Researcher: The target is SmaPI, from Serratia, and the binder is a 120-residue nanobody.

Target sequence: MASSLVLPSAQSLAGEWQVARGDTQCRVALRADKQPAANGYQLQDEQQCLQTLLTAPAAGWRPAPDGIALLQADGATLAFFSRDGDVYRHRIGDEDGLTLKALD

Starting binder sequence: EVQLVESGGGVVQPGGSLRLSCAASGFTDSDAVLYWYRQAAGIERELIASISSAGSAYYVDSVKGRFTISRDNSENTMYLQMNSLRAEDTGLYYCAAVRIDDDSRFVFYWGQGTLVTVSS

Modelled complex:
Amino acid sequence: MASSLVLPSAQSLAGEWQVARGDTQCRVALRADKQPAANGYQLQDEQQCLQTLLTAPAAGWRPAPDGIALLQADGATLAFFSRDGDVYRHRIGDEDGLTLKALD
Amino acid sequence: EVQLVESGGGVVQPGGSLRLSCAASGFTDSDAVLYWYRQAAGIERELIASISSAGSAYYVDSVKGRFTISRDNSENTMYLQMNSLRAEDTGLYYCAAVRIDDDSRFVFYWGQGTLVTVSS
């Protein structure tokens, strides 16, 4: 028997967000428009900045109960950012990793 | 109706191996993203691995190189092969699945969990 959880709507998370590693920052838009090929929602990265912080371009996003996944166009997860208060974090080994934070 | 049933948990010594299974039903399975979460005592459930509908795997750093997620769509089953187990791997292991509904909302489903105990 499975239990279920309806996550917050894409509209509630949509907006301008910052992905950062140290002094490098990328401003991206999480959109509420579907990205069906990625099984998620559209991500806009007009400056193609995320590929300098991740291993590949990000084209989508998907919420989870404990965080947000950033996705390649085909739905593969590039990085999972776990909720930590008002900031989401993706750890890379023992180093300070990436942060994902909503911009008002 | 969506059902997720985990099995394969047990007691194992450090350095040992276990293989967890998750039988899934009630999906149009080509669209589901499948997950393994882990919950240690006193801690919220945390993602440890996921696998896309196309079979692309993702692992958090703490399990990368030791755990392998896989899926068999003909059997509607997902697996987690856990090698080189450590005491900190002790916890309740949940399989989970997500699908988008007609309202562009994600619905996240959980199994009941299978207990893994790594003890000396």

Where does the nanobody sit?

Modeller: It covers target strand residues including Y41, R62 and F80, neighbouring loops and the N-terminal segment. All structures and outcomes here are predicted, not measured. Numbering runs sequentially along each chain, without an antibody scheme. Each mutation is made in the binder's parent sequence, meaning the best design so far, and judged against it.

Researcher: Does I100F make this a better or a worse binder?

Modeller: A better binder, by prediction. In CDR3, isoleucine rests against target K34, whereas phenylalanine lies against target G40 and Y41, a patch that may suit a broad aromatic ring. Binder S53 also gains a hydrogen bond to target N39. This mutant becomes the parent sequence.

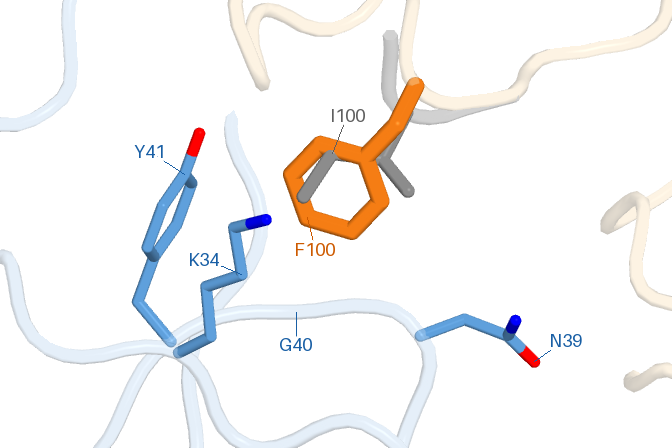
I100F near target K34, N39, G40 and Y41, with the old side chain gray, the new one orange and target residues blue. Here and below, any dashes link polar atoms that lie close in one sampled model; a bond that most other predictions lack is treated as absent in the text.

Researcher: Would ordering R105V give me a better binder than I have now?

Modeller: No, a worse one is predicted. This CDR3 arginine leans on target V6, which valine only grazes. Binder Y35 gains a hydrogen bond to target R62, but binder S53 loses its bond to target N39. R105 stays.

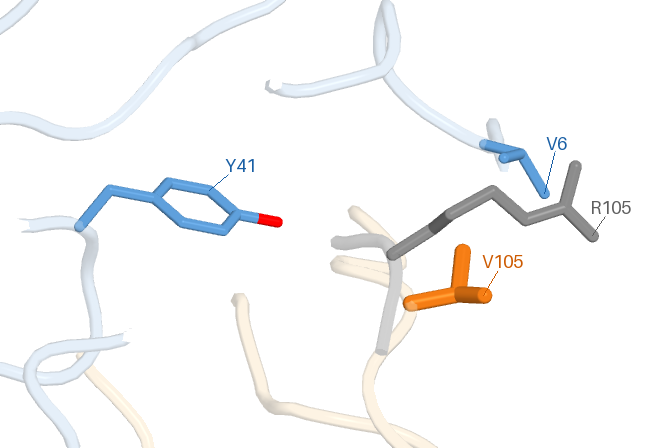
R105V beside target V6 and Y41.

Researcher: Is the Y58T mutant worth pursuing for binding?

Modeller: No, it is predicted to bind far worse. The CDR2 tyrosine lies across target T77, A79 and F80, hydrogen-bonding to the target's F80 backbone and H90. Threonine reaches only T77, through packing and a backbone hydrogen bond. It seems too short to span the patch, and contacts gained elsewhere do not compensate.

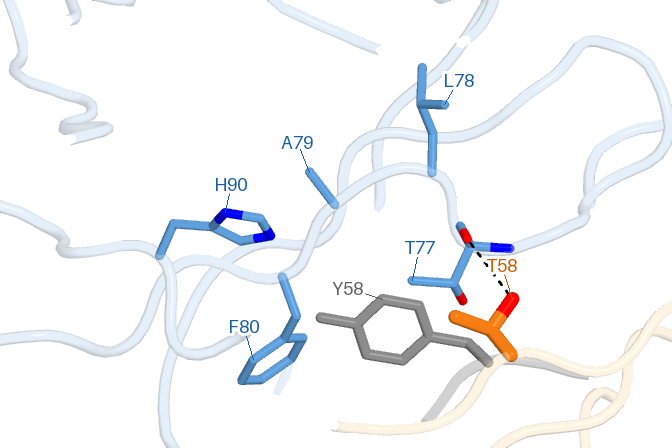
Y58T with target T77, A79, F80 and H90.

Researcher: Does F108Y impair binding?

Modeller: No, predicted binding is about the same. Both rings at this CDR3 position touch target L7 and P65. Tyrosine adds contact with target A64 and a hydrogen bond to the target's P63 backbone, but the binder's backbone bonds to target L5 and L7 disappear. Gains and losses may cancel, and F108 stays.

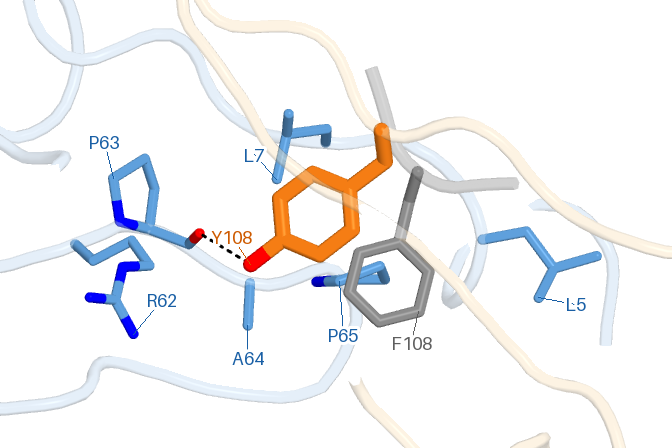
F108Y among target L5, L7, P63, A64 and P65.

Researcher: Is the binder better or worse with D29I?

Modeller: Better, in the prediction. Neither side chain at this CDR1 position touches the target steadily, and binder F106 loses its backbone hydrogen bond with target L7, so the contacts do not explain the gain. D29I joins the parent sequence.

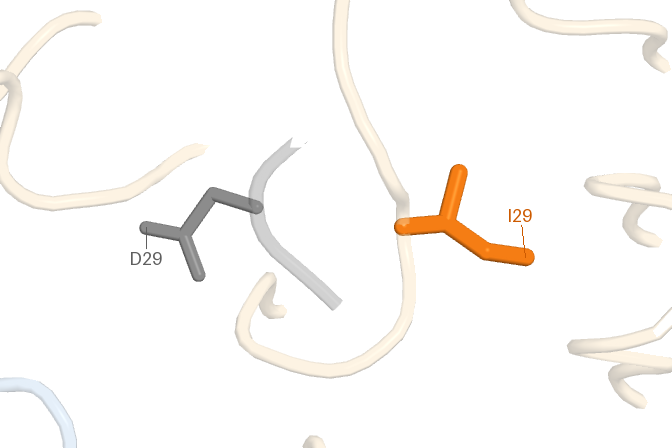
D29I, with the old binder laid onto the new pose.

Researcher: Would F106Y give me a better binder?

Modeller: No, it is expected to be worse. This CDR3 phenylalanine nestles among target L7, N39, Y41, R62 and P63. Tyrosine keeps those contacts and adds hydrogen bonds to the target backbone at L7, N39 and G40. Perhaps burying its hydroxyl costs more than the bonds repay.

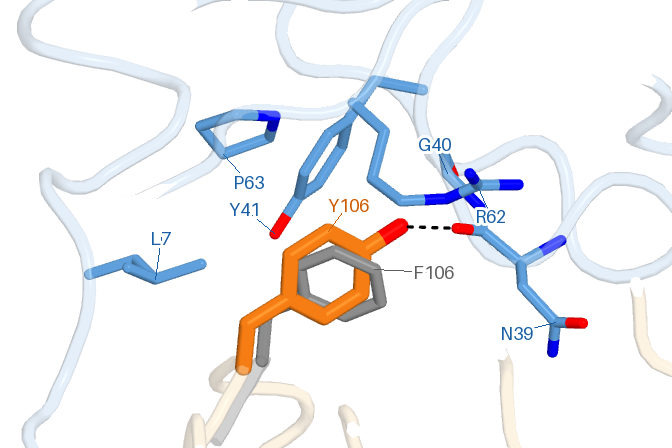
F106Y among target L7, N39, G40, Y41, R62 and P63.

Researcher: Is Y58N worth pursuing?

Modeller: No, its modelled binding is far worse. Asparagine touches target T77 and bonds to its backbone, but gives up tyrosine's contacts with target A79, F80 and H90. Framework packing against target P65 and D66 goes too. A small polar group apparently cannot replace the ring.

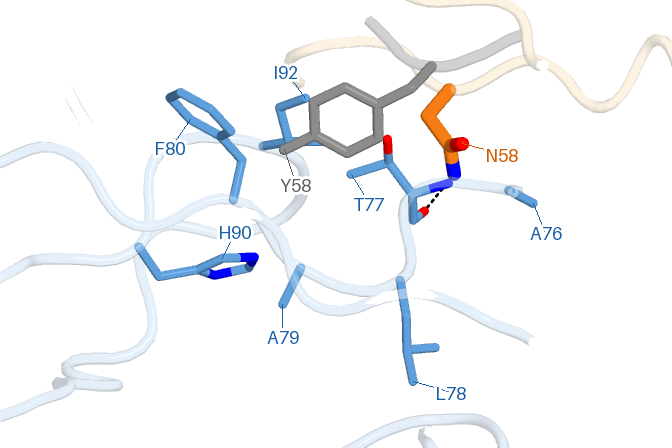
Y58N with target T77, A79, F80 and H90.

Researcher: Does Y58S impair binding?

Modeller: Yes, severely, according to the prediction. Of tyrosine's partners, serine retains only target T77, and binder D31 and D61 lose their hydrogen bonds to the target. All three smaller replacements fall short of target F80 and H90, suggesting that reach matters here. Y58 stays.

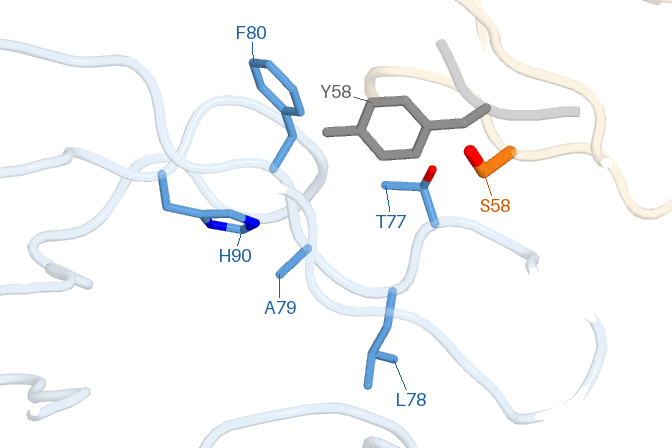
Y58S with target T77, A79, F80 and H90.

Researcher: Does Y35E make a better or a worse binder?

Modeller: A worse binder, as computed. The CDR1 tyrosine only brushes target R62, while glutamate forms a salt bridge with it. However, binder Y37 loses its packing and hydrogen bond with target D66, and binder S53 its bond to target N39. Those losses may outweigh the charge pair.

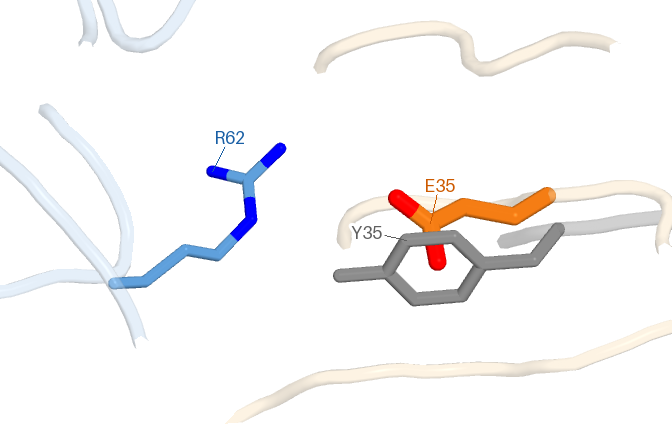
Y35E beside target R62.

Researcher: Would ordering F100K improve on the parent sequence?

Modeller: No, weaker binding is predicted. In the current parent, phenylalanine contacts target K34, N39 and Y41, whereas lysine keeps only N39. Lost aromatic packing is a likely cause, and a positive charge near target K34 may also be unwelcome.

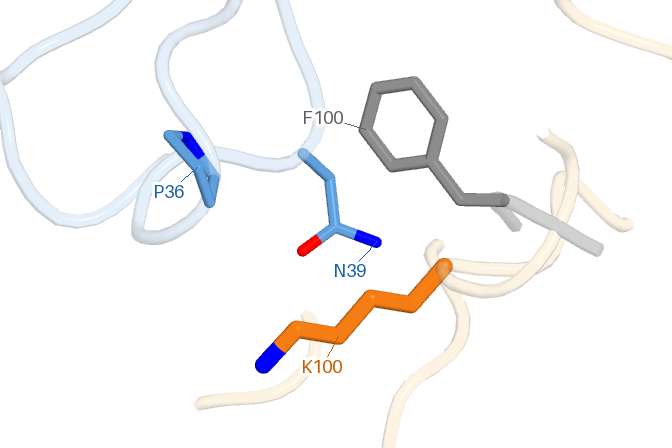
F100K with target P36 and N39, the old binder laid onto the new pose.

Researcher: Is the S104G mutant worth pursuing?

Modeller: Yes, it is predicted to bind better. The CDR3 serine hydrogen-bonds to target K34, and glycine does so through its backbone. Glycine may let the loop bend more comfortably, although binder Y58 loses contact with target A79. S104G enters the parent sequence.

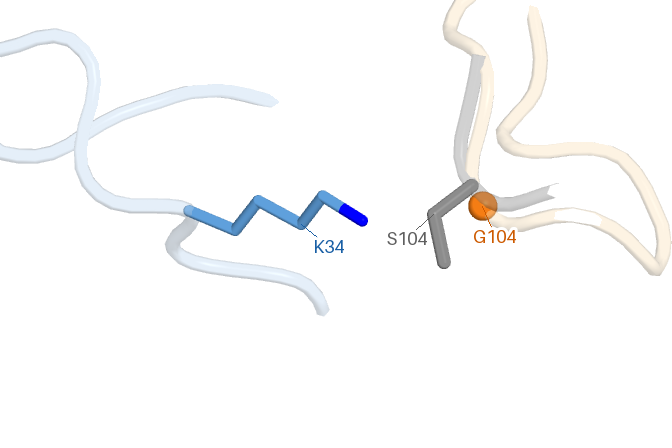
S104G beside target K34.

Researcher: Does Y35E impair binding in this new parent?

Modeller: Yes, predicted binding is far worse. Tyrosine again only skims target R62, but now glutamate finds no steady partner. Binder Y37 loses its hold on target D66 in both Y35E mutants, so disturbing that framework contact may be the shared cost.

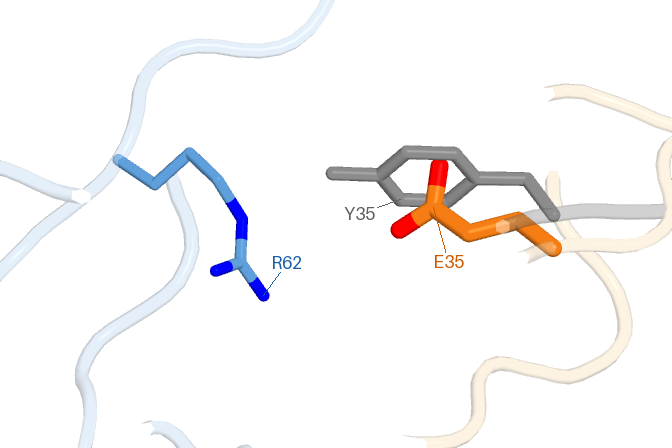
Y35E with target R62.

Researcher: Is the binder better or worse with R105D?

Modeller: Neither, it stays comparable in the prediction. In this parent, arginine has no steady target contact, and nor does aspartate, which may be why reversing the charge matters little. The parent sequence is unchanged.

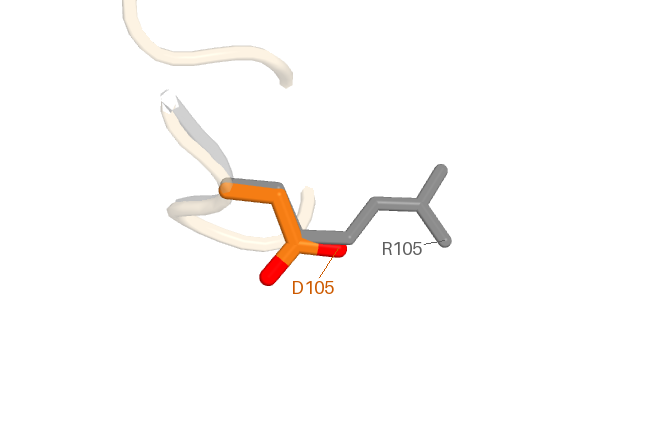
Close-up of R105D in the binder.

Researcher: Would D31E give me a better binder?

Modeller: No, an equivalent one is expected. This CDR1 residue hydrogen-bonds to target N39 through its own backbone, which the longer glutamate also does. D31 stays.

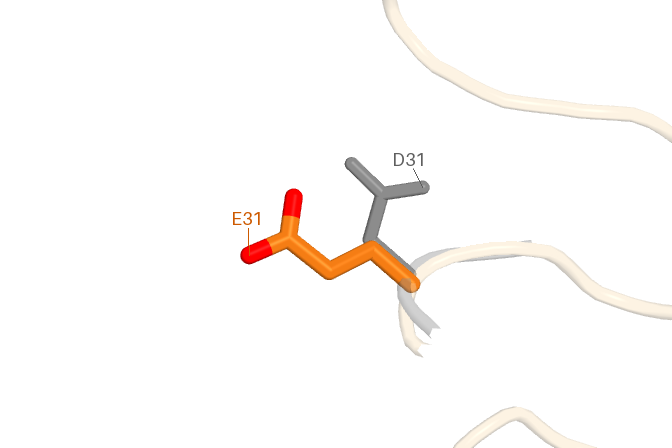
Close-up of D31E in the binder.

Researcher: Is V107K worth pursuing?

Modeller: Not for binding, which is predicted to stay about level. Neither valine nor lysine at this CDR3 position engages the target steadily, and the mutation is not carried forward.

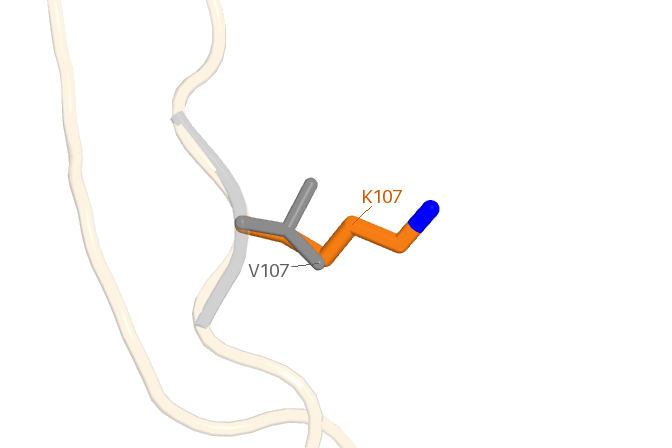
Close-up of V107K in the binder.

Researcher: Does D31L impair binding?

Modeller: No, modelled binding is left intact. Leucine preserves the backbone hydrogen bond to target N39, suggesting the acidic side chain is dispensable. Binder Y58 and F100 gain contacts without a clear benefit, so the parent sequence stands.

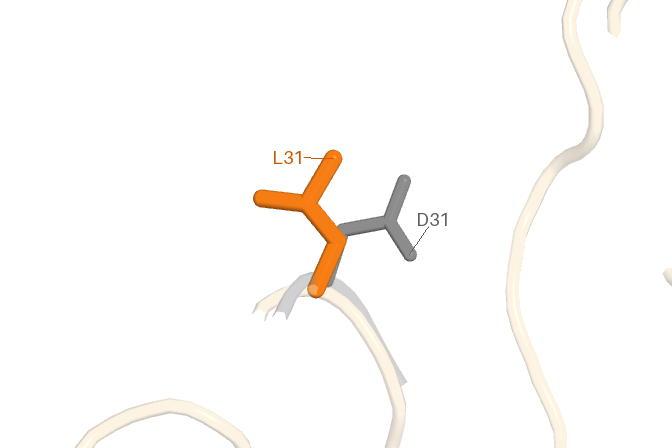
Close-up of D31L in the binder.

Researcher: Does F108Y make the current parent a better or a worse binder?

Modeller: A worse binder, by prediction. Tyrosine again adds target A64 to the ring's contacts with L7 and P65, but now makes no hydrogen bond to target P63. Binder R45 loses its packing against target L5, and binder W110 its bond to that residue's backbone. An unpaired hydroxyl and these losses may explain why the mutation fares differently here.

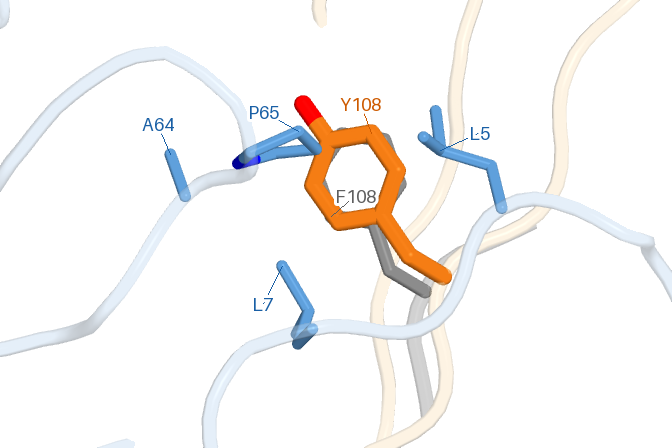
F108Y among target L5, L7, A64 and P65.

Researcher: Would ordering V33D give me a better binder?

Modeller: No, a worse one is predicted. The CDR1 valine sits against target N39 and R62. Aspartate hydrogen-bonds to the former and forms a salt bridge with the latter, but binder D31 and S53 both lose their bonds to N39. That disruption, plus stripping water from a charge, may outweigh the gains.

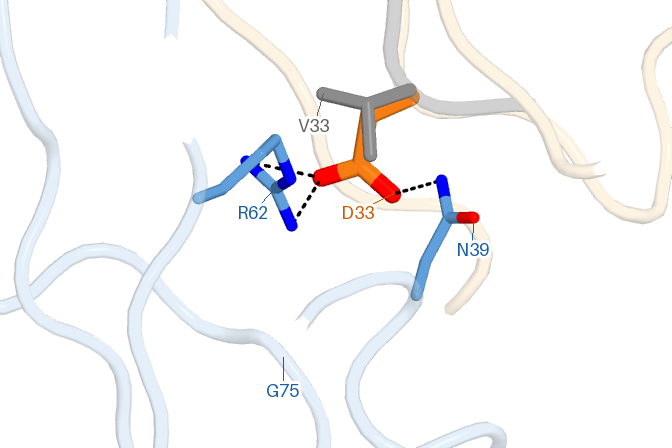
V33D with target N39, R62 and G75.

Researcher: Which design ranks best overall?

Modeller: The one combining I100F, D29I and S104G. It is predicted to bind far better than the start, with a confidently modelled interface.

Its sequence: EVQLVESGGGVVQPGGSLRLSCAASGFTISDAVLYWYRQAAGIERELIASISSAGSAYYVDSVKGRFTISRDNSENTMYLQMNSLRAEDTGLYYCAAVRFDDDGRFVFYWGQGTLVTVSS

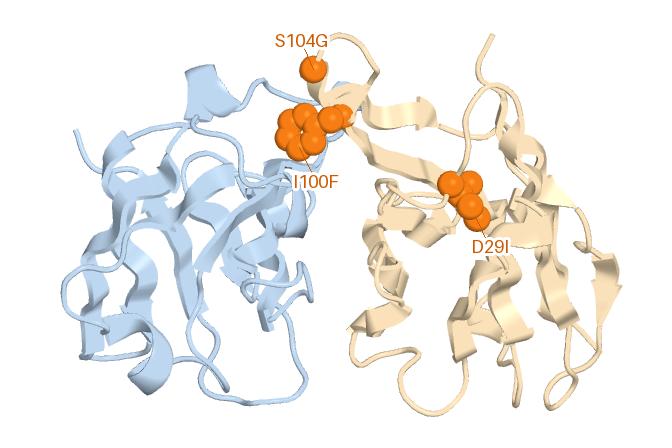
The whole final complex, with the target pale blue, the binder pale orange and side chains that differ from the start as orange spheres.

Researcher: What does this target want from a binder?

Modeller: The predictions favor aromatic side chains at the main contacts. Binder position 58 wants tyrosine, long enough to span target T77 and F80 and bond to the F80 backbone. Phenylalanine is preferred at binder 100, against target K34 and N39 to Y41, at binder 106, among target L7, Y41 and R62, and at binder 108, against target L7 and P65.

Around those rings, they favor keeping binder V33 and Y35, along with the hydrogen bonds from binder Y37 to target D66 and from binder S53 to target N39. They also favor glycine at binder 104 and, for unclear reasons, isoleucine at 29. Binder positions 31 and 107 tolerate the replacements tried, while 105 accepts aspartate but fares worse with valine in an earlier parent.

The predictions argue against small residues at binder 58, lysine at 100, added hydroxyls at 106 or 108, and acids at 33 or 35. Even a salt bridge to target R62 does not appear to pay when neighbouring hydrogen bonds are lost.